The target is a Fis family transcriptional regulator from Cystobacter.

Target sequence: MASQGYGEEELLTNRASVLVSGGTEDERRTWASVAARNFLHEGALLEVRQNEQLAEALKKTRGVVFIPDVARLNFVTQGLLVRCLQTQEERSKFIVGLSGGVEPARGKGTLREDLLYRLHRAHVDLSVEGMRERMVQRRAQLVADDLVRKAEAERLAAEKAAQMKASGVSIKSGRMHSRTVSRSASPKVTRT

Starting binder sequence: SMRQFRELRRALLLQVREQEEEFEEEKRRSGDPDKARALDEEFRAILRIAAPFARRQYRAARAQ

All structures and changes in binding described here are computed predictions, not laboratory measurements.

The first mutant changes the binder's V to L at position 16, in helix 1, and E to Y at position 42, in helix 2. V16 only grazes target L147, while E42 forms a salt bridge with target R139. The mutant ranks far lower than the start, which remains the running best. L16 rests against target L147, and Y42 hydrogen-bonds to target R139 and touches A140. The lost charge pair or the added bulk may be responsible, but the two mutations cannot be judged separately.

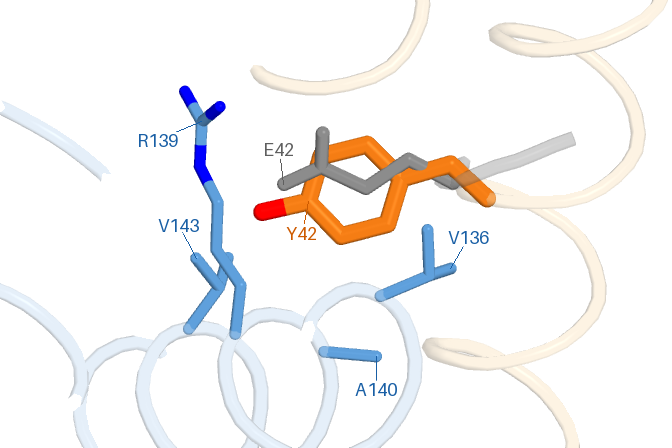
E to Y at position 42, with the old side chain in gray, the new one in orange, and target V136, R139, A140 and V143 in blue. Dashes in these pictures mark polar contacts in a single prediction; only those that persist from model to model count as bonds in the text.

The next mutant has L to R at position 14 and Q to L at position 15. In helix 1, L14 has no lasting target contact, and Q15 lies against target L147, K150 and A151. Predicted affinity rises sharply, and both mutations are carried forward. R14 forms a salt bridge with target E154, while L15 stays against target K150 and A151. Either the new charge pair or the more hydrophobic contact could account for the gain.

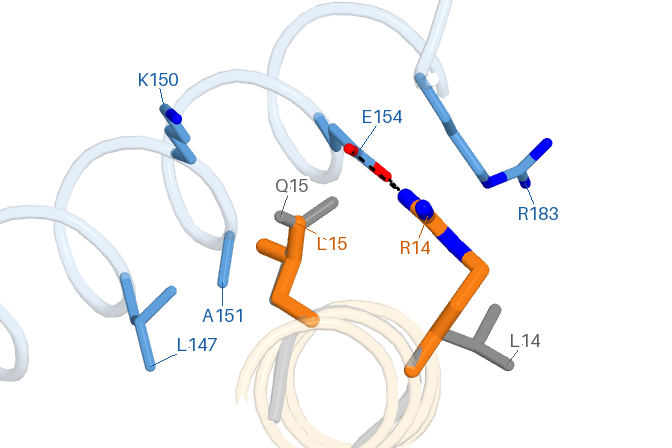
L to R at position 14 and Q to L at position 15, with the old binder laid onto the new pose, beside target L147, K150, A151, E154 and R183.

E to I at position 42 replaces the glutamate that pairs with target R139 and now also touches A140. This mutant outperforms the running best in silico and takes its place. I42 contacts target V136, R139 and A140, suggesting that a branched, nonpolar side chain suits this largely aliphatic patch. Binder E26 takes over the salt bridge to target R139, despite nearing the like-charged target D26, which pairs with binder K35.

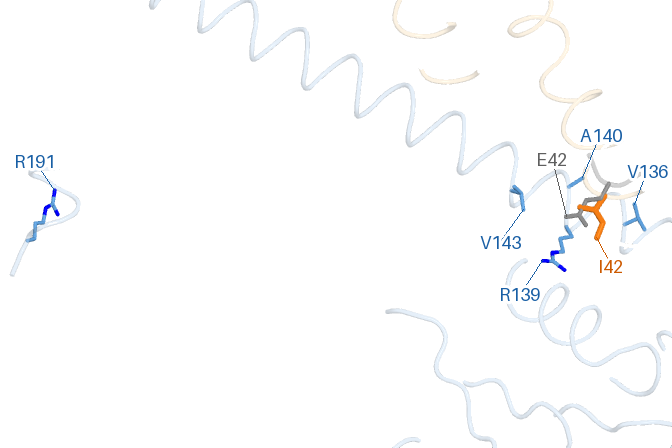
E to I at position 42, with target V136, R139, A140, V143 and R191.

V to I at position 16 comes with R to P at position 48, in helix 2. V16 brushes target L147, and R48 hydrogen-bonds to target Q137. The ranking is essentially unchanged, and neither mutation is kept. I16 still only skims target L147, and P48 makes no steady contact. The hydrogen bond therefore seems dispensable, although proline generally strains a helix.

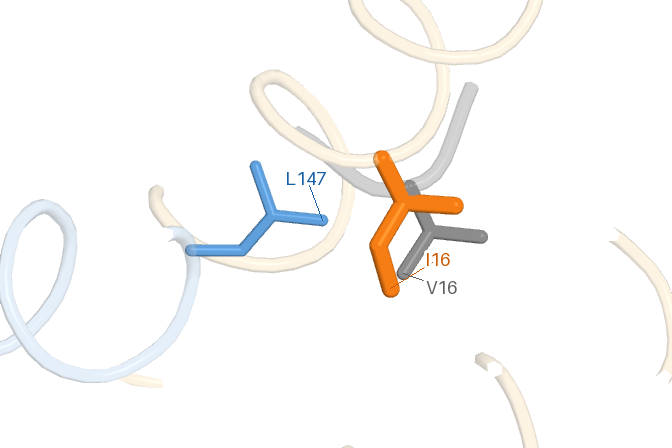
V to I at position 16, beside target L147.

A to T at position 38 alters a helix 2 residue with no regular partner on the target. Predicted affinity holds about level, so alanine stays. T38 hydrogen-bonds to target R132, and binder E41 trades its contact with target V136 for a salt bridge to R132. Such polar contacts may do little more than repay the cost of displacing water.

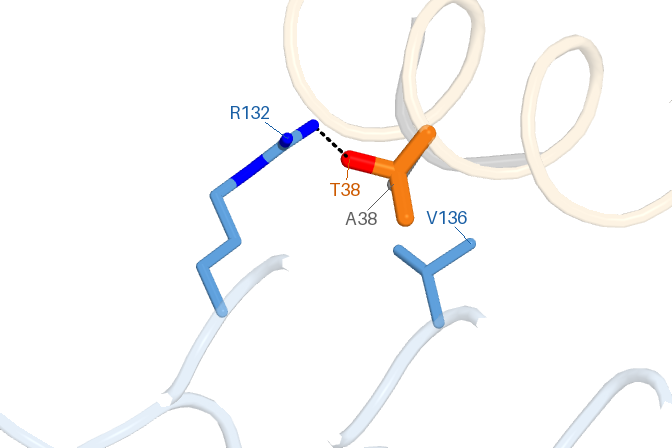
A to T at position 38, with target R132 and V136.

Another mutant combines L to M at position 12 with R to Y at position 48. L12, in helix 1, sits against target L147, V148 and A151, while R48 has its hydrogen bond to target Q137. The modelled interaction is about as strong as before, and the running best stands. M12 meets the same target residues as leucine, plausibly because it is similarly sized and nonpolar. Y48 finds no stable partner, again suggesting that position 48 contributes little.

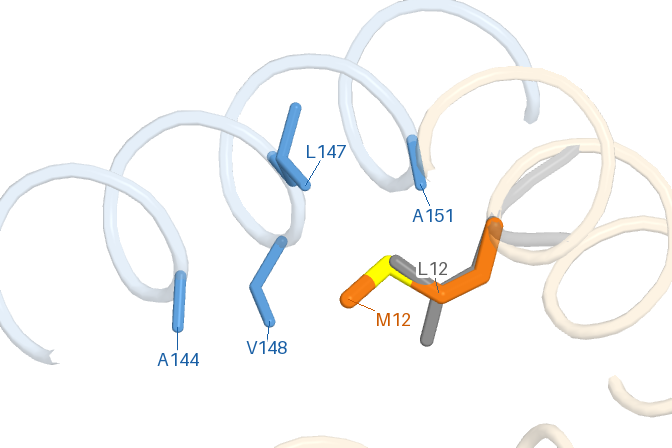
L to M at position 12, with the old binder laid onto the new pose, beside target A144, L147, V148 and A151.

Q to L at position 19 replaces a helix 1 glutamine that spans target V143 and L147. The mutation is predicted to impair binding and is dropped. L19 keeps only the V143 contact, and the links from binder Q4 to target E159 and from binder E26 to target R139 disappear. Glutamine's longer reach may matter more here than leucine's hydrophobicity.

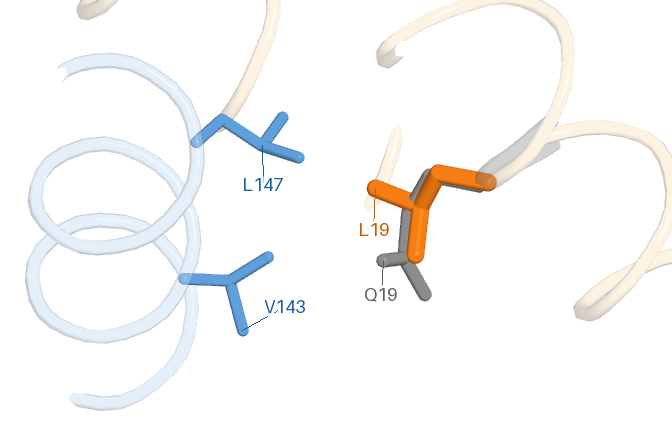
Q to L at position 19, with target V143 and L147.

A to L at position 11 enlarges a helix 1 residue that touches target A151. The mutant ranks about level with the running best and is not adopted. L11 extends to target E154 and R155 as well, but these charged neighbours probably offer a hydrophobic side chain little reward.

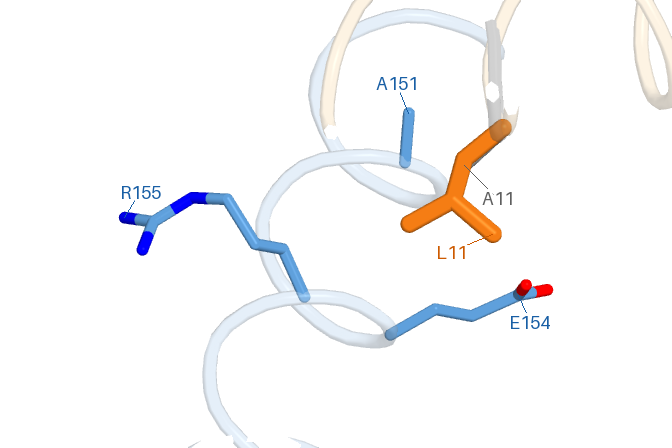
A to L at position 11, with target A151, E154 and R155.

In helix 2, I to D at position 42 is paired with A to L at position 45. I42 covers target V136, R139 and A140, whereas A45 lightly touches target Q137 and A140. Predicted affinity falls steeply, and both mutations are discarded. L45 reaches target V136, Q137 and A140, but D42 retains only a glancing contact with V136, and binder E26 loses its salt bridge. A short, charged side chain on a nonpolar patch is a likely cause, though crowding by L45 could contribute.

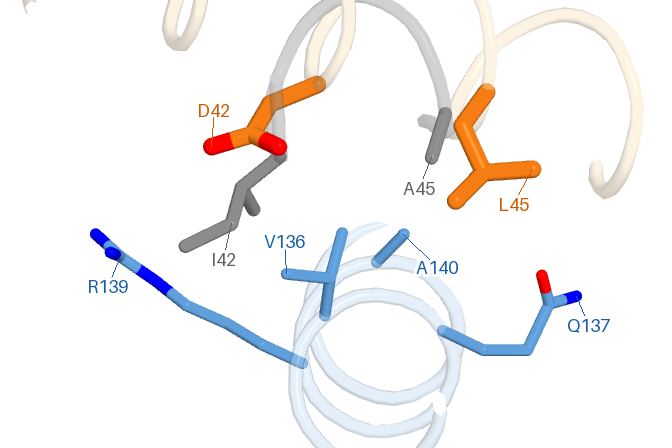
I to D at position 42 and A to L at position 45, with target V136, Q137, R139 and A140.

In helix 1, L to Y at position 8 accompanies F to I at position 23. L8 lies against target A151 and E152, and F23 just reaches target R139. The mutant underperforms in silico and is set aside. Y8 adds a contact with target R155, I23 has no steady partner, and binder L12 loses target V148. The larger ring may disturb neighbouring packing, or the binder may miss its phenylalanine.

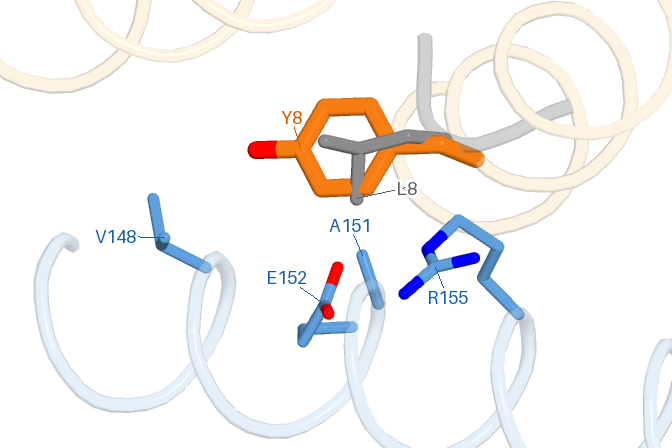
L to Y at position 8, with target V148, A151, E152 and R155.

Q to D at position 4, near the start of helix 1, replaces a residue hydrogen-bonded to target E159. Predicted binding hardly changes, and glutamine is retained. D4 forms a salt bridge with target R155 but also sits near the negative E159, so attraction and repulsion may cancel.

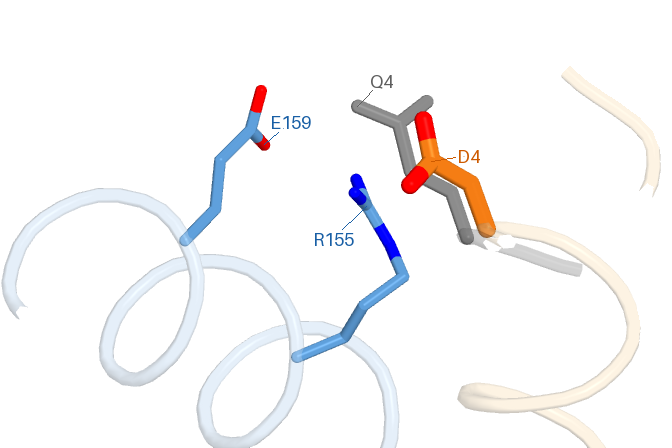
Q to D at position 4, with target R155 and E159.

The next mutant carries Q to R at position 4 and I to T at position 42. Q4 bonds to target E159, and I42 rests on target V136, R139 and A140. The pair performs much like the running best in silico and is not carried forward. R4 lies against target R155 despite their like charges, while T42 keeps the contacts with target R139 and A140. Threonine is uncharged and branched like isoleucine, which may make it an adequate substitute.

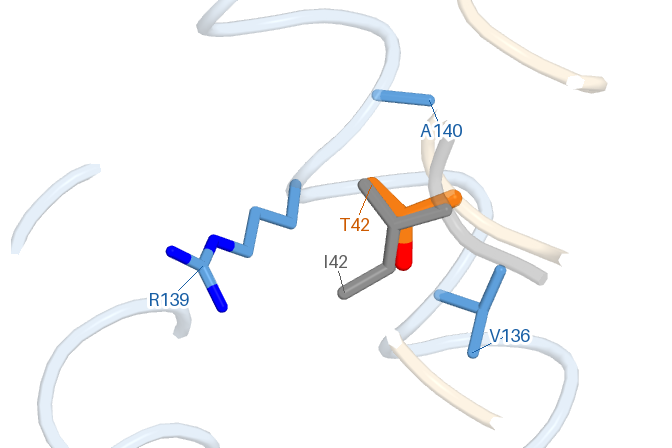
I to T at position 42, with target V136, R139 and A140.

Q to F at position 4 is combined with I to N at position 46. Q4 has its bond to target E159, and I46, in helix 2, sits on target A140 and V143. The modelled interaction gets much weaker, leaving the running best in place. The binder cannot be placed reliably, so its new contacts are unknown. Since position 4 tolerates other substitutions, a polar asparagine facing nonpolar target residues is the likelier cause, though it is not tested alone.

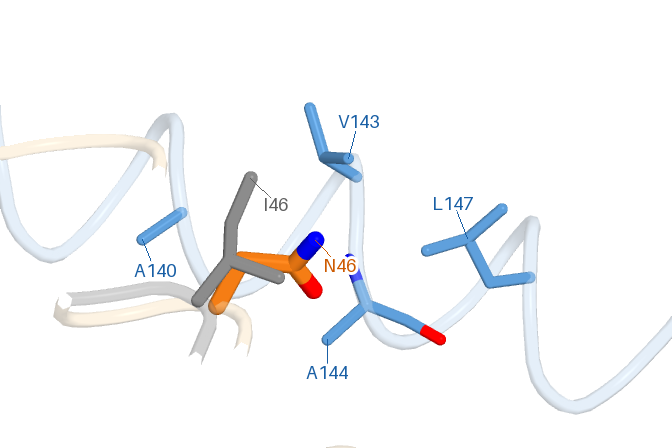
I to N at position 46, with target A140, V143, A144 and L147.

L to Y at position 39 and I to V at position 49 both fall in helix 2. L39 skims target R139, while I49 contacts target A140, Q141 and A144. This mutant ranks far lower, and neither mutation is kept. Y39 only brushes target D26 and R139, V49 loses target A140, and the salt bridges made by binder E26 and K35 vanish. Valine may be too short for its site, tyrosine may disrupt the charge pairs, or both.

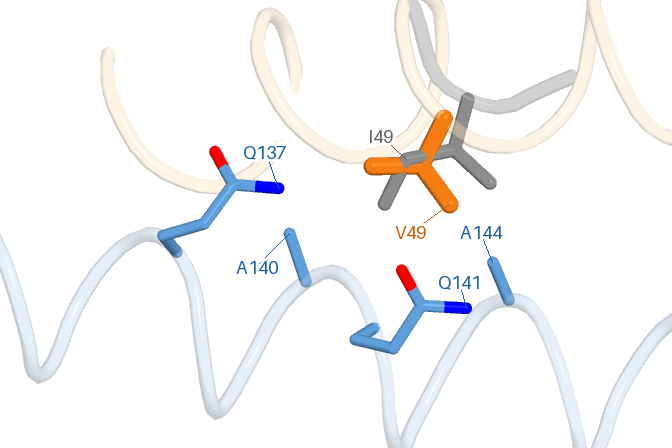
I to V at position 49, with target Q137, A140, Q141 and A144.

L to A at position 15 and E to G at position 20 both shorten helix 1 side chains. L15 touches target K150 and A151, and E20 has no lasting target contact. The pair is predicted to improve binding, and the mutant becomes the running best. A15 settles against target L147, while G20 remains without a partner. Binder E18 gains a salt bridge to target K150, and binder E7 and A11 meet target R155 and E154, respectively. A smaller residue at position 15 may let the helix seat better, but its effect cannot be separated from that of glycine.

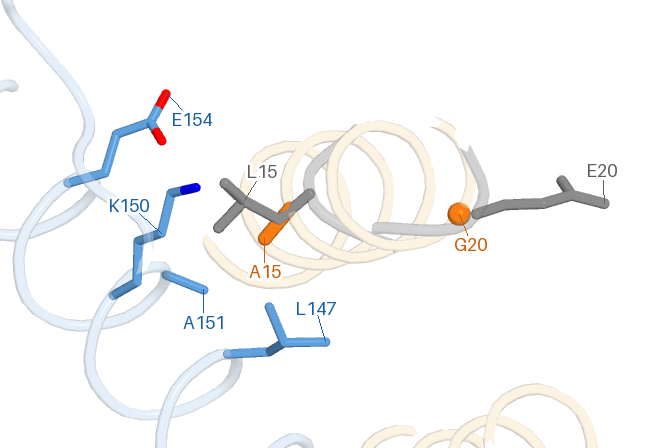
L to A at position 15 and E to G at position 20, with target L147, K150, A151 and E154.

This last mutant is the best of the series. It differs from the start by R14, A15, G20 and I42, ranks far higher, and has a confidently predicted interface.

Final binder sequence: SMRQFRELRRALLRAVREQGEEFEEEKRRSGDPDKARALDEIFRAILRIAAPFARRQYRAARAQ

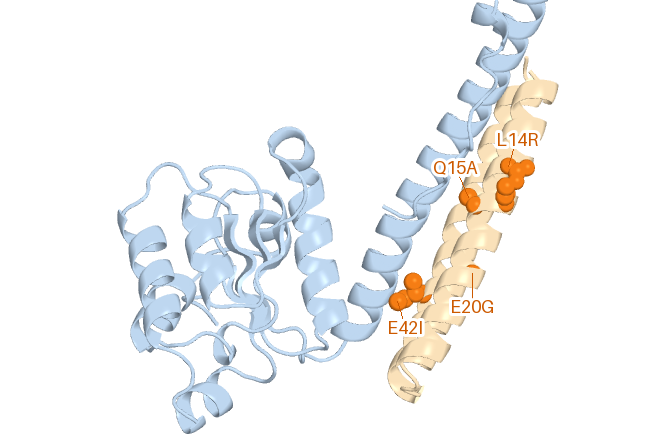
The whole final complex, with the target in pale blue, the binder in pale orange and the side chains that differ from the start as orange spheres.

The predictions favor a binder whose two helices cover the target's nonpolar helical face from V136 to A151. On binder helix 2, I42, I46 and I49 carry this contact. Position 42 appears to want an uncharged, branched side chain of modest size, and positions 46 and 49 are best left as isoleucine. On helix 1, the favored residues are leucine at 8, leucine or methionine at 12, glutamine at 19, and alanine at 15 in company with glycine at 20. Around this core, binder R14, E18, E26 and K35 pair with target E154, K150, R139 and D26, respectively.

Binder positions 4, 11, 38 and 48 accept some variation without predicted gain, so extra contacts alone are a poor guide. Leucine at 19 is disfavored on its own. Aspartate or tyrosine at 42, asparagine at 46, valine at 49 and tyrosine at 8 are also best avoided, with the caution that each ranks lower alongside a second mutation that may share the blame.